# Shaping a minibinder for a phage portal protein

The target is a phage portal protein from Sulfobacillus, possibly a single domain of it.

Target sequence: MEFKDHGLALRPVRIDDGSILYKILAYAHEVYRRCMRGELSYARKMIIGLAEYAVEGWHMEAGRLPEGSKAEGGRTVLDPWQLNMLDAWNPCGDAKAVLGTMTGMVPELSRLNIELSKITGCDPKTETWQRAWELVI

Starting minibinder: MTKEEKDELQRKLFDKQDKIEAEFDEDDDGGGDDDEKFDEFFEPIFKIIFKVILKLEEEKEEEKQ

Computed backbone of the complex, before any changes:
């Protein structure tokens, strides 16, 4: 398959009018599905994946390329507010607490959706984004 | 969207995700990078989510016309 992207974890996956944020939505729906099945270890892993996408989004906002500066500890360049958000996104507890953590991530992931779409020239599809999140709160 | 419509759509999406999971061996042996295995599992899932949501938006626009 010659449609694979390279380099950036946040690049849109090429489907139709794809956006990297499709992976975010898939992760979110898996968090919800796994929580409903009681598979909390898997759900927490997906939350960590969402947080990693947020970190990559912050790097893209700052103009930092992951490949060119796969710096040892890329997290050391994060601002205090970003580190505070990562600390707040702690998926501890039962299924309700894990879903609560994900709900708390939505505002920042939604902000990144808009900003990264501007940077990459992609359509943010904000109505689709909102409807997909509404299915999982 | 009504609560009943949301529940029905959510059920349909979960059914499709269950089929993808059953086809994919989640007890991976780590033969490749975990990230590659993760992407192979999640790409079909987000494609289904996106197509379903887009279809619902198209049906709404047709109803308005």
């Amino acid at each position: 398959m010659e449609f694979k992207d390279h380099g950036l974890a946040l690049r849109p996956v090429r489907i139709d009018d794809g956006s990297i944020l499709y992976k975010i939505l898939a992760y979110a729906h898996e968090v919800y599905r796994r929580c409903m099945r009681g598979e909390l270890s898997y759900a927490r892993k997906m939350i960590i994946g969402l947080a990693e996408y947020a970190v990559e989004g912050w790097h893209m906002e700052a103009g930092r390329l992951p490949e060119g500066s796969k710096a040892e500890g890329g997290r050391t360049v994060l601002d205090p507010w970003q580190l505070n958000m990562l600390d707040a996104w702690n998926p501890c507890g039962d299924a309700k607490a894990v879903l609560g953590t994900m709900t708390g991530m939505v505002p920042e992931l939604s902000r990144l959706n808009i900003e990264l779409s501007k940077i990459t020239g992609c359509d943010p599809k904000t109505e689709t984004w909102q409807r997909a999140w509404e299915l999982v709160i | 969207m009504t609560k009943e419509e949301k529940d029905e759509l959510q059920r349909k999406l979960f059914d499709k995700q269950d089929k993808i999971e059953a086809e994919f061996d989640e007890d991976d042996d780590g033969g490749g990078d975990d990230d590659e295995k993760f992407d192979e599992f999640f790409e079909p899932i987000f494609k289904i989510i996106f197509k379903v949501i887009l279809k619902l938006e198209e049906e709404k626009e047709e109803e308005k016309q």

All structures and shifts in binding described here are computed predictions, and none has been measured.

## The binder's two helices

The first variant, Q10I/I49G, is predicted to bind more weakly than the starting design. Neither has a reliable placement on the target, so contacts cannot explain why. Binder helix 1 loses a polar side chain and helix 2 gains a glycine, which tends to loosen helices; either could matter.

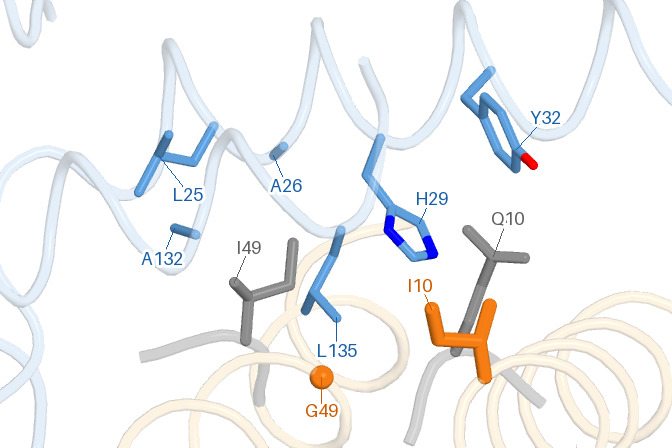
Q10I/I49G near target L25, A26, H29, Y32, A132 and L135, with old side chains gray, new ones orange and target residues blue. In every panel, a dashed line is a polar contact in that particular model; a bond that most other predictions lack is treated as absent in the text.

Q17D, in helix 1, also weakens the modelled interaction. A neutral amide becomes a shorter acid, but with the binder's position still uncertain, no particular contact can be blamed.

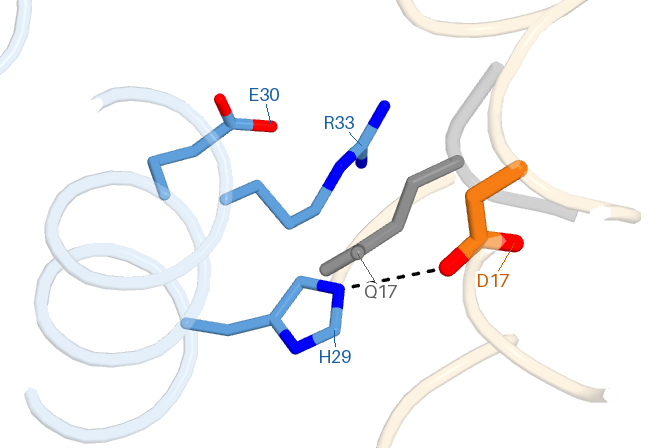
Q17D with target H29, E30 and R33.

With I45S, in helix 2, the binder is less likely to bind, by the model. Serine removes hydrophobic surface, although again there is no dependable interface to inspect.

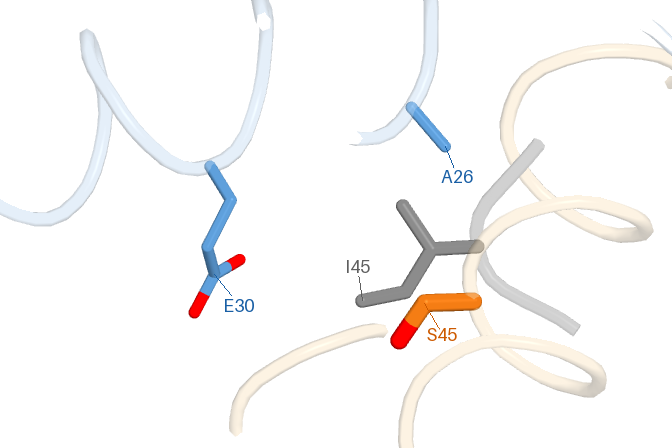
I45S with target A26 and E30.

D18E/F41Y is predicted to bind more tightly and becomes the parent sequence, on which further changes are made. The binder now has a well-defined position. Its E18, in helix 1, lies against target R33 and forms salt bridges with R33 and R37. Its Y41, in helix 2, rests on target E30 and hydrogen bonds to E30, R33 and R34. Glutamate's extra reach and tyrosine's hydroxyl both plausibly suit this charged patch, but their contributions cannot be separated.

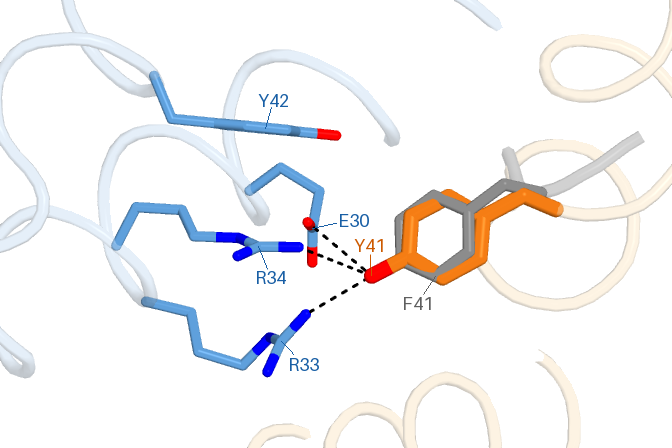
F41Y with target E30, R33, R34 and Y42.

## The target's arginines and their surroundings

E21Y/K60E makes the modelled interaction much weaker, leaving no clear binding arrangement. In the parent sequence, binder E21 forms salt bridges from helix 1 to target R33, R34 and R37, while binder K60, in helix 2, sits near the like charge of target R131. Reversing that lysine's charge looks helpful on paper, so losing E21 is the likelier cause.

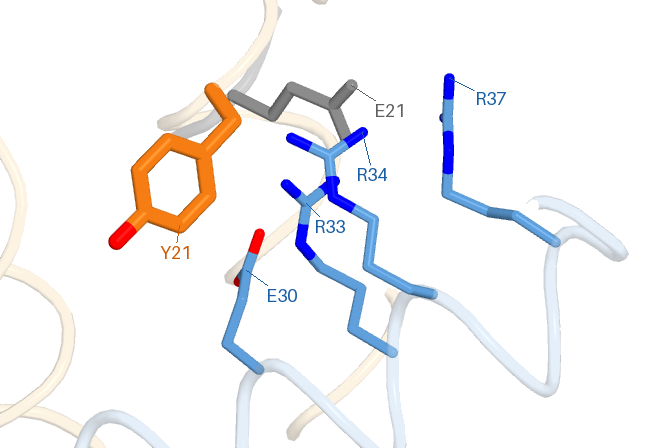
E21Y with target E30, R33, R34 and R37.

F14L/E57I is predicted to bind much more weakly, and its placement becomes uncertain. In helix 1, the parent's F14 lies against target Y32, R33 and M36. In helix 2, its E57 hydrogen bonds to target T128 and pairs with R131, though it is also near the negative E127. Either replacement could be responsible.

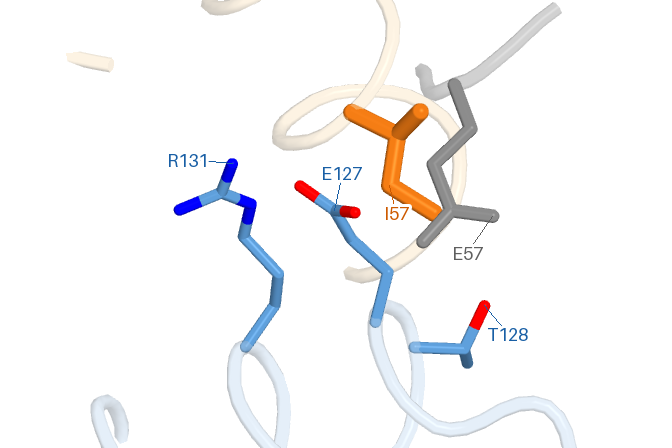
E57I with target E127, T128 and R131.

F46Y leaves predicted binding about the same, and the parent sequence stays. This helix 2 ring keeps its contact with target Y22 and trades I15 for A26, while binder M1 picks up target E134. The site appears to have room for a hydroxyl without rewarding it.

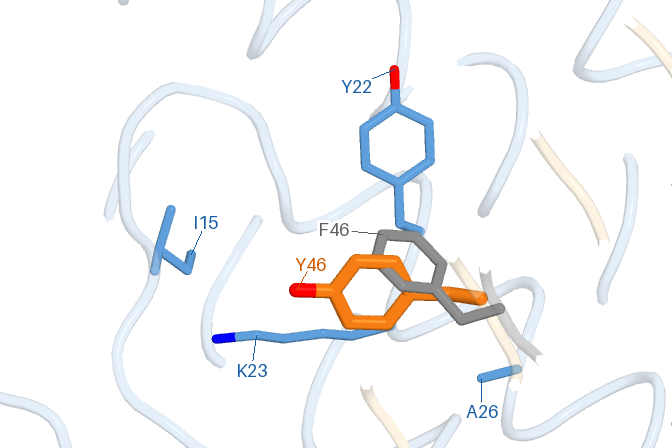
F46Y with target I15, Y22, K23 and A26.

By the model, E21I/E57G is far less likely to bind, and it settles into no definite position. The changes remove the acids that pair with the target's R33, R34 and R37 cluster and with its R131. Glycine may also destabilize helix 2.

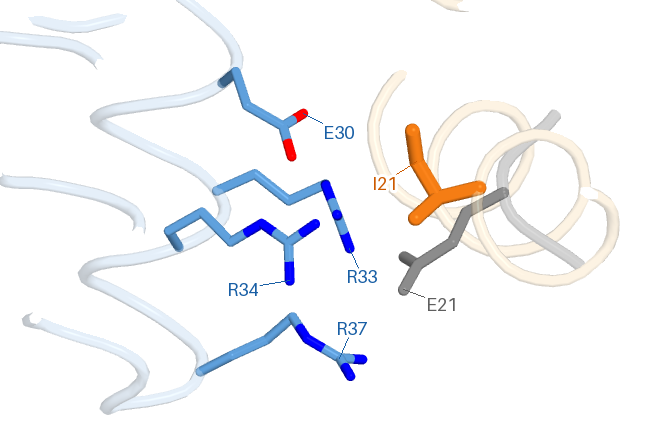
E21I with target E30, R33, R34 and R37.

For L9R/E21D, the modelled interaction gets much weaker and the complex is poorly defined. Aspartate keeps the charge of binder E21 but may be too short to span the target's arginines. L9R, meanwhile, puts a charge where helix 1 meets target L135, which could be costly by itself.

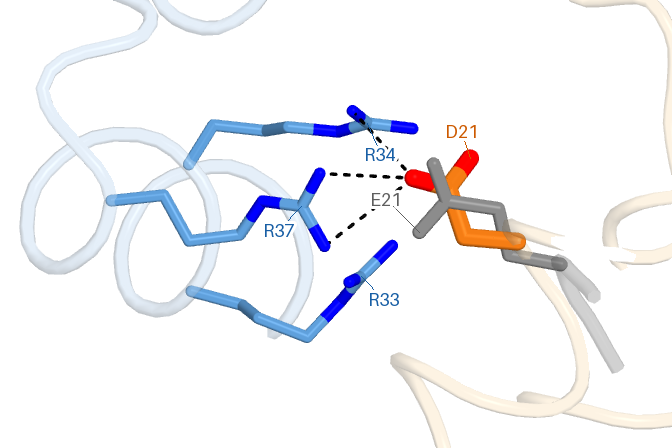
E21D with target R33, R34 and R37.

## Along the target helix bearing A26 and E30

Y41W/I45M is predicted to bind far more weakly, with no trustworthy placement. Tryptophan is bulkier than binder Y41 and lacks its hydroxyl, which may disrupt the hydrogen bonds around target E30. Methionine puts a longer, more flexible chain where binder I45 fits against target A26 and E30.

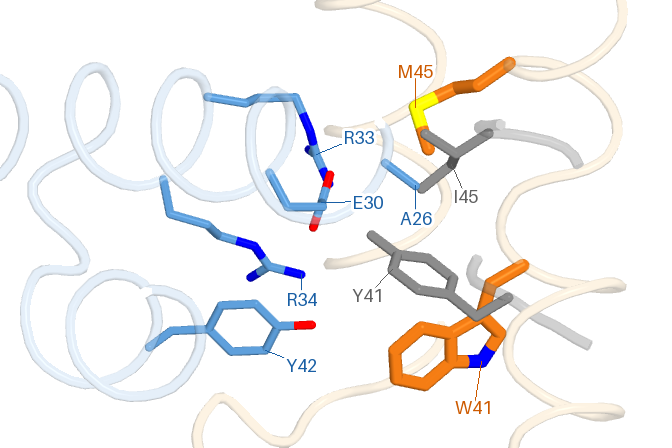
Y41W/I45M laid onto the parent's pose, with target A26, E30, R33, R34 and Y42.

The model finds F14L/I49M much less likely to bind and cannot place it reliably. The variant removes the binder's ring beside target Y32, R33 and M36 and alters the helix 2 residue touching target H29. Two weakened variants now share F14L, though neither isolates it.

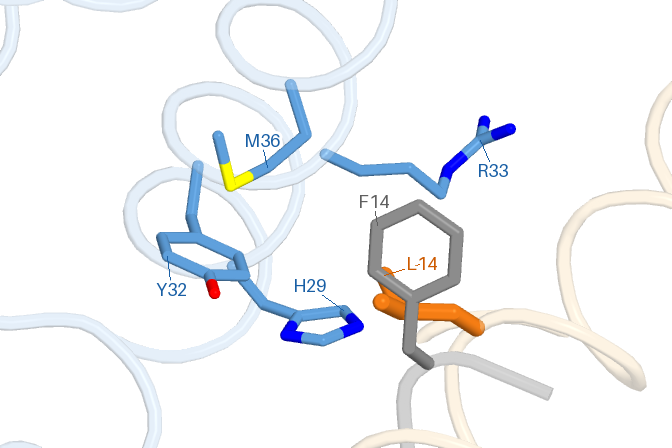
F14L with target H29, Y32, R33 and M36.

I45V makes the modelled interaction much weaker, and the defined binding arrangement disappears. Valine is only one carbon smaller than the isoleucine that touches target A26 and E30. Together with I45S, this suggests that the position needs isoleucine's full hydrophobic reach.

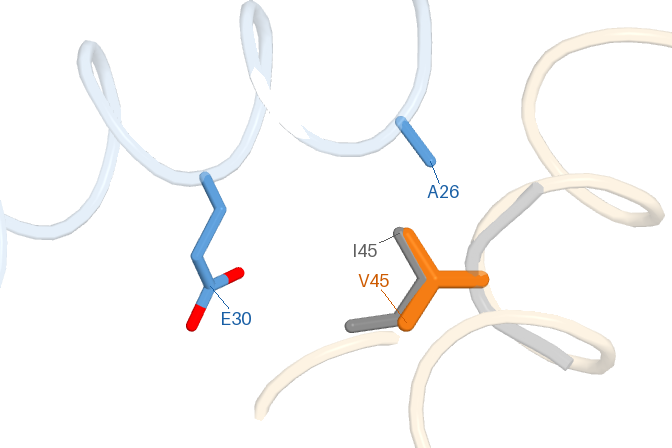
I45V with target A26 and E30.

M1D/F42K is predicted to bind much more weakly, and its position is unresolved. The parent's M1, at the binder's tip, touches target R131, while its F42 nestles among target A26, Y27, E30 and M46. Putting lysine into that largely hydrophobic site is the more obvious suspect, but M1D may contribute.

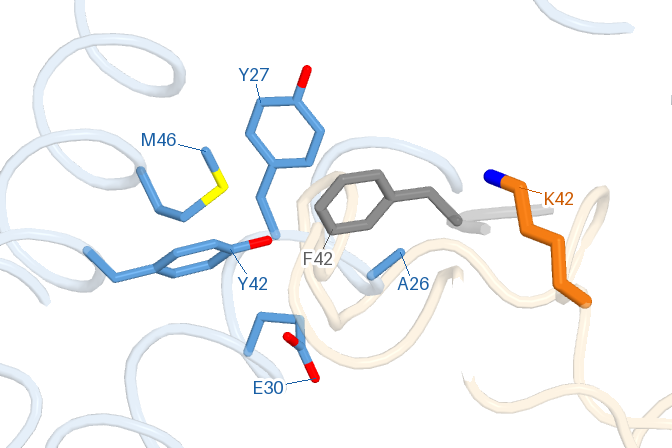
F42K laid onto the parent's pose, with target A26, Y27, E30, Y42 and M46.

## The target's C-terminal helix and the patch around M36

L56Y is predicted to bind far more tightly and joins the parent sequence. The leucine, in binder helix 2, has no lasting contact with the target, whereas tyrosine lies against target R131. Aromatic rings make good partners for arginine's flat, charged end, which may explain the gain. Elsewhere, binder Q17 now touches target H29 and hydrogen bonds to its backbone and to E30, and binder K60 is no longer close to target R131.

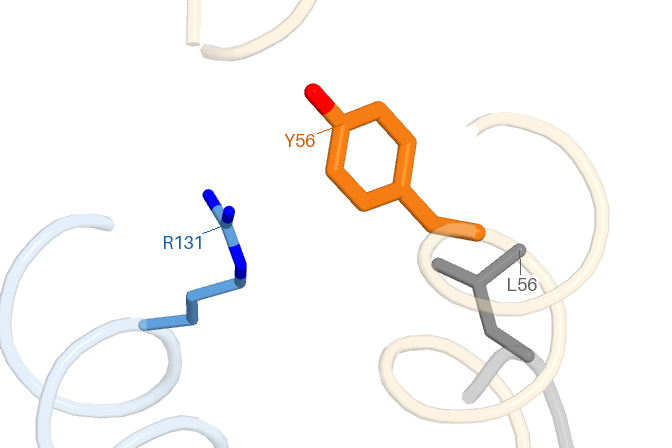
L56Y with target R131.

F14L, now tried alone, weakens the modelled interaction. In this parent sequence, the phenylalanine covers target R33, M36 and R37, while leucine touches Y32 and R33. The broad ring seems better at spanning the long side chains of methionine and arginine.

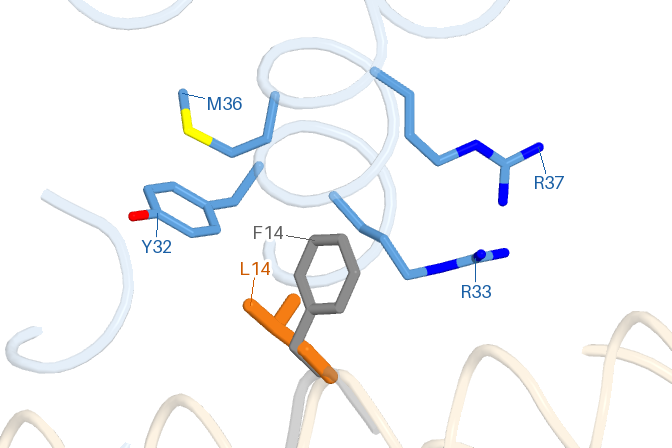
F14L with target Y32, R33, M36 and R37.

With L9F, the binder is far less likely to bind, by the model. Both side chains touch target L135, but other contacts vanish: binder M1 with target R131, binder F14 with target R37, and binder Q17 with the backbone of target H29. The larger ring may push helix 1 out of its seat.

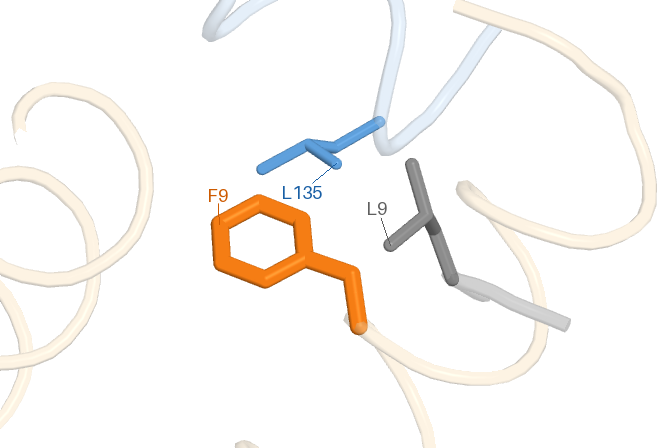
L9F with target L135.

P44E/E57I strengthens the modelled interaction, and both changes are kept. Binder position 44, in helix 2, makes no consistent target contact before or after, though removing proline may steady the helix. Binder I57 gives up the salt bridge to target R131 and the hydrogen bond to T128, and instead rests against E127 and T128 without the former charge repulsion. Binder Q17 loses its contacts with target H29 and E30, so these appear dispensable. Neither change can be credited alone.

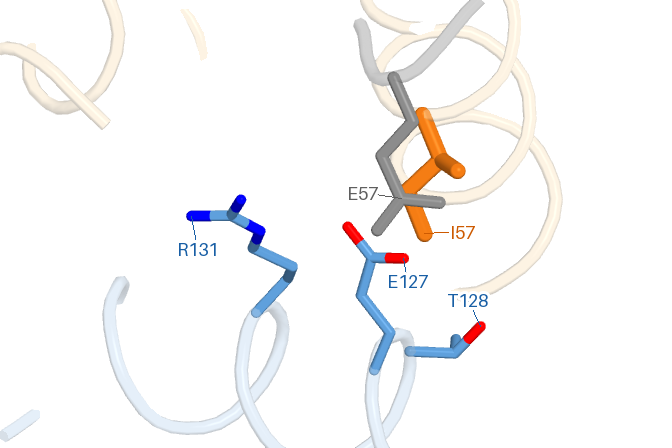
E57I with target E127, T128 and R131.

## The interface as a whole

The best design carries D18E/F41Y/P44E/L56Y/E57I. It has a confidently modelled interface and is predicted to bind far more tightly than the start.

Final sequence: MTKEEKDELQRKLFDKQEKIEAEFDEDDDGGGDDDEKFDEYFEEIFKIIFKVILKYIEEKEEEKQ

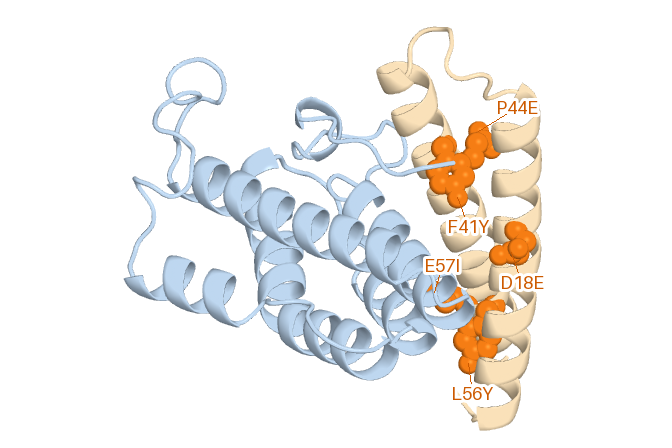
The final complex, with the target pale blue, the binder pale orange and side chains that differ from the start as orange spheres.

At the target's R33, R34 and R37 cluster, the predictions favor long acidic side chains at binder positions 18 and 21, flanked by phenylalanine at 14 and a hydrogen-bonding tyrosine at 41. The evidence for the acids and the tyrosine comes from paired changes. Around target A26, they favor hydrophobic packing, with isoleucine at binder position 45 and probably phenylalanine at 42, while 46 accepts either phenylalanine or tyrosine.

At the target's C-terminal helix, they favor binder Y56 against target R131 and binder L9 against target L135. An uncharged residue at binder position 57, beside target E127, may also help, as may removing the binder's proline at 44.

The binder changes to avoid, by these predictions, are shrinking I45 or F14, enlarging L9, putting aspartate at 17, and probably replacing E21 or placing a charge at 42.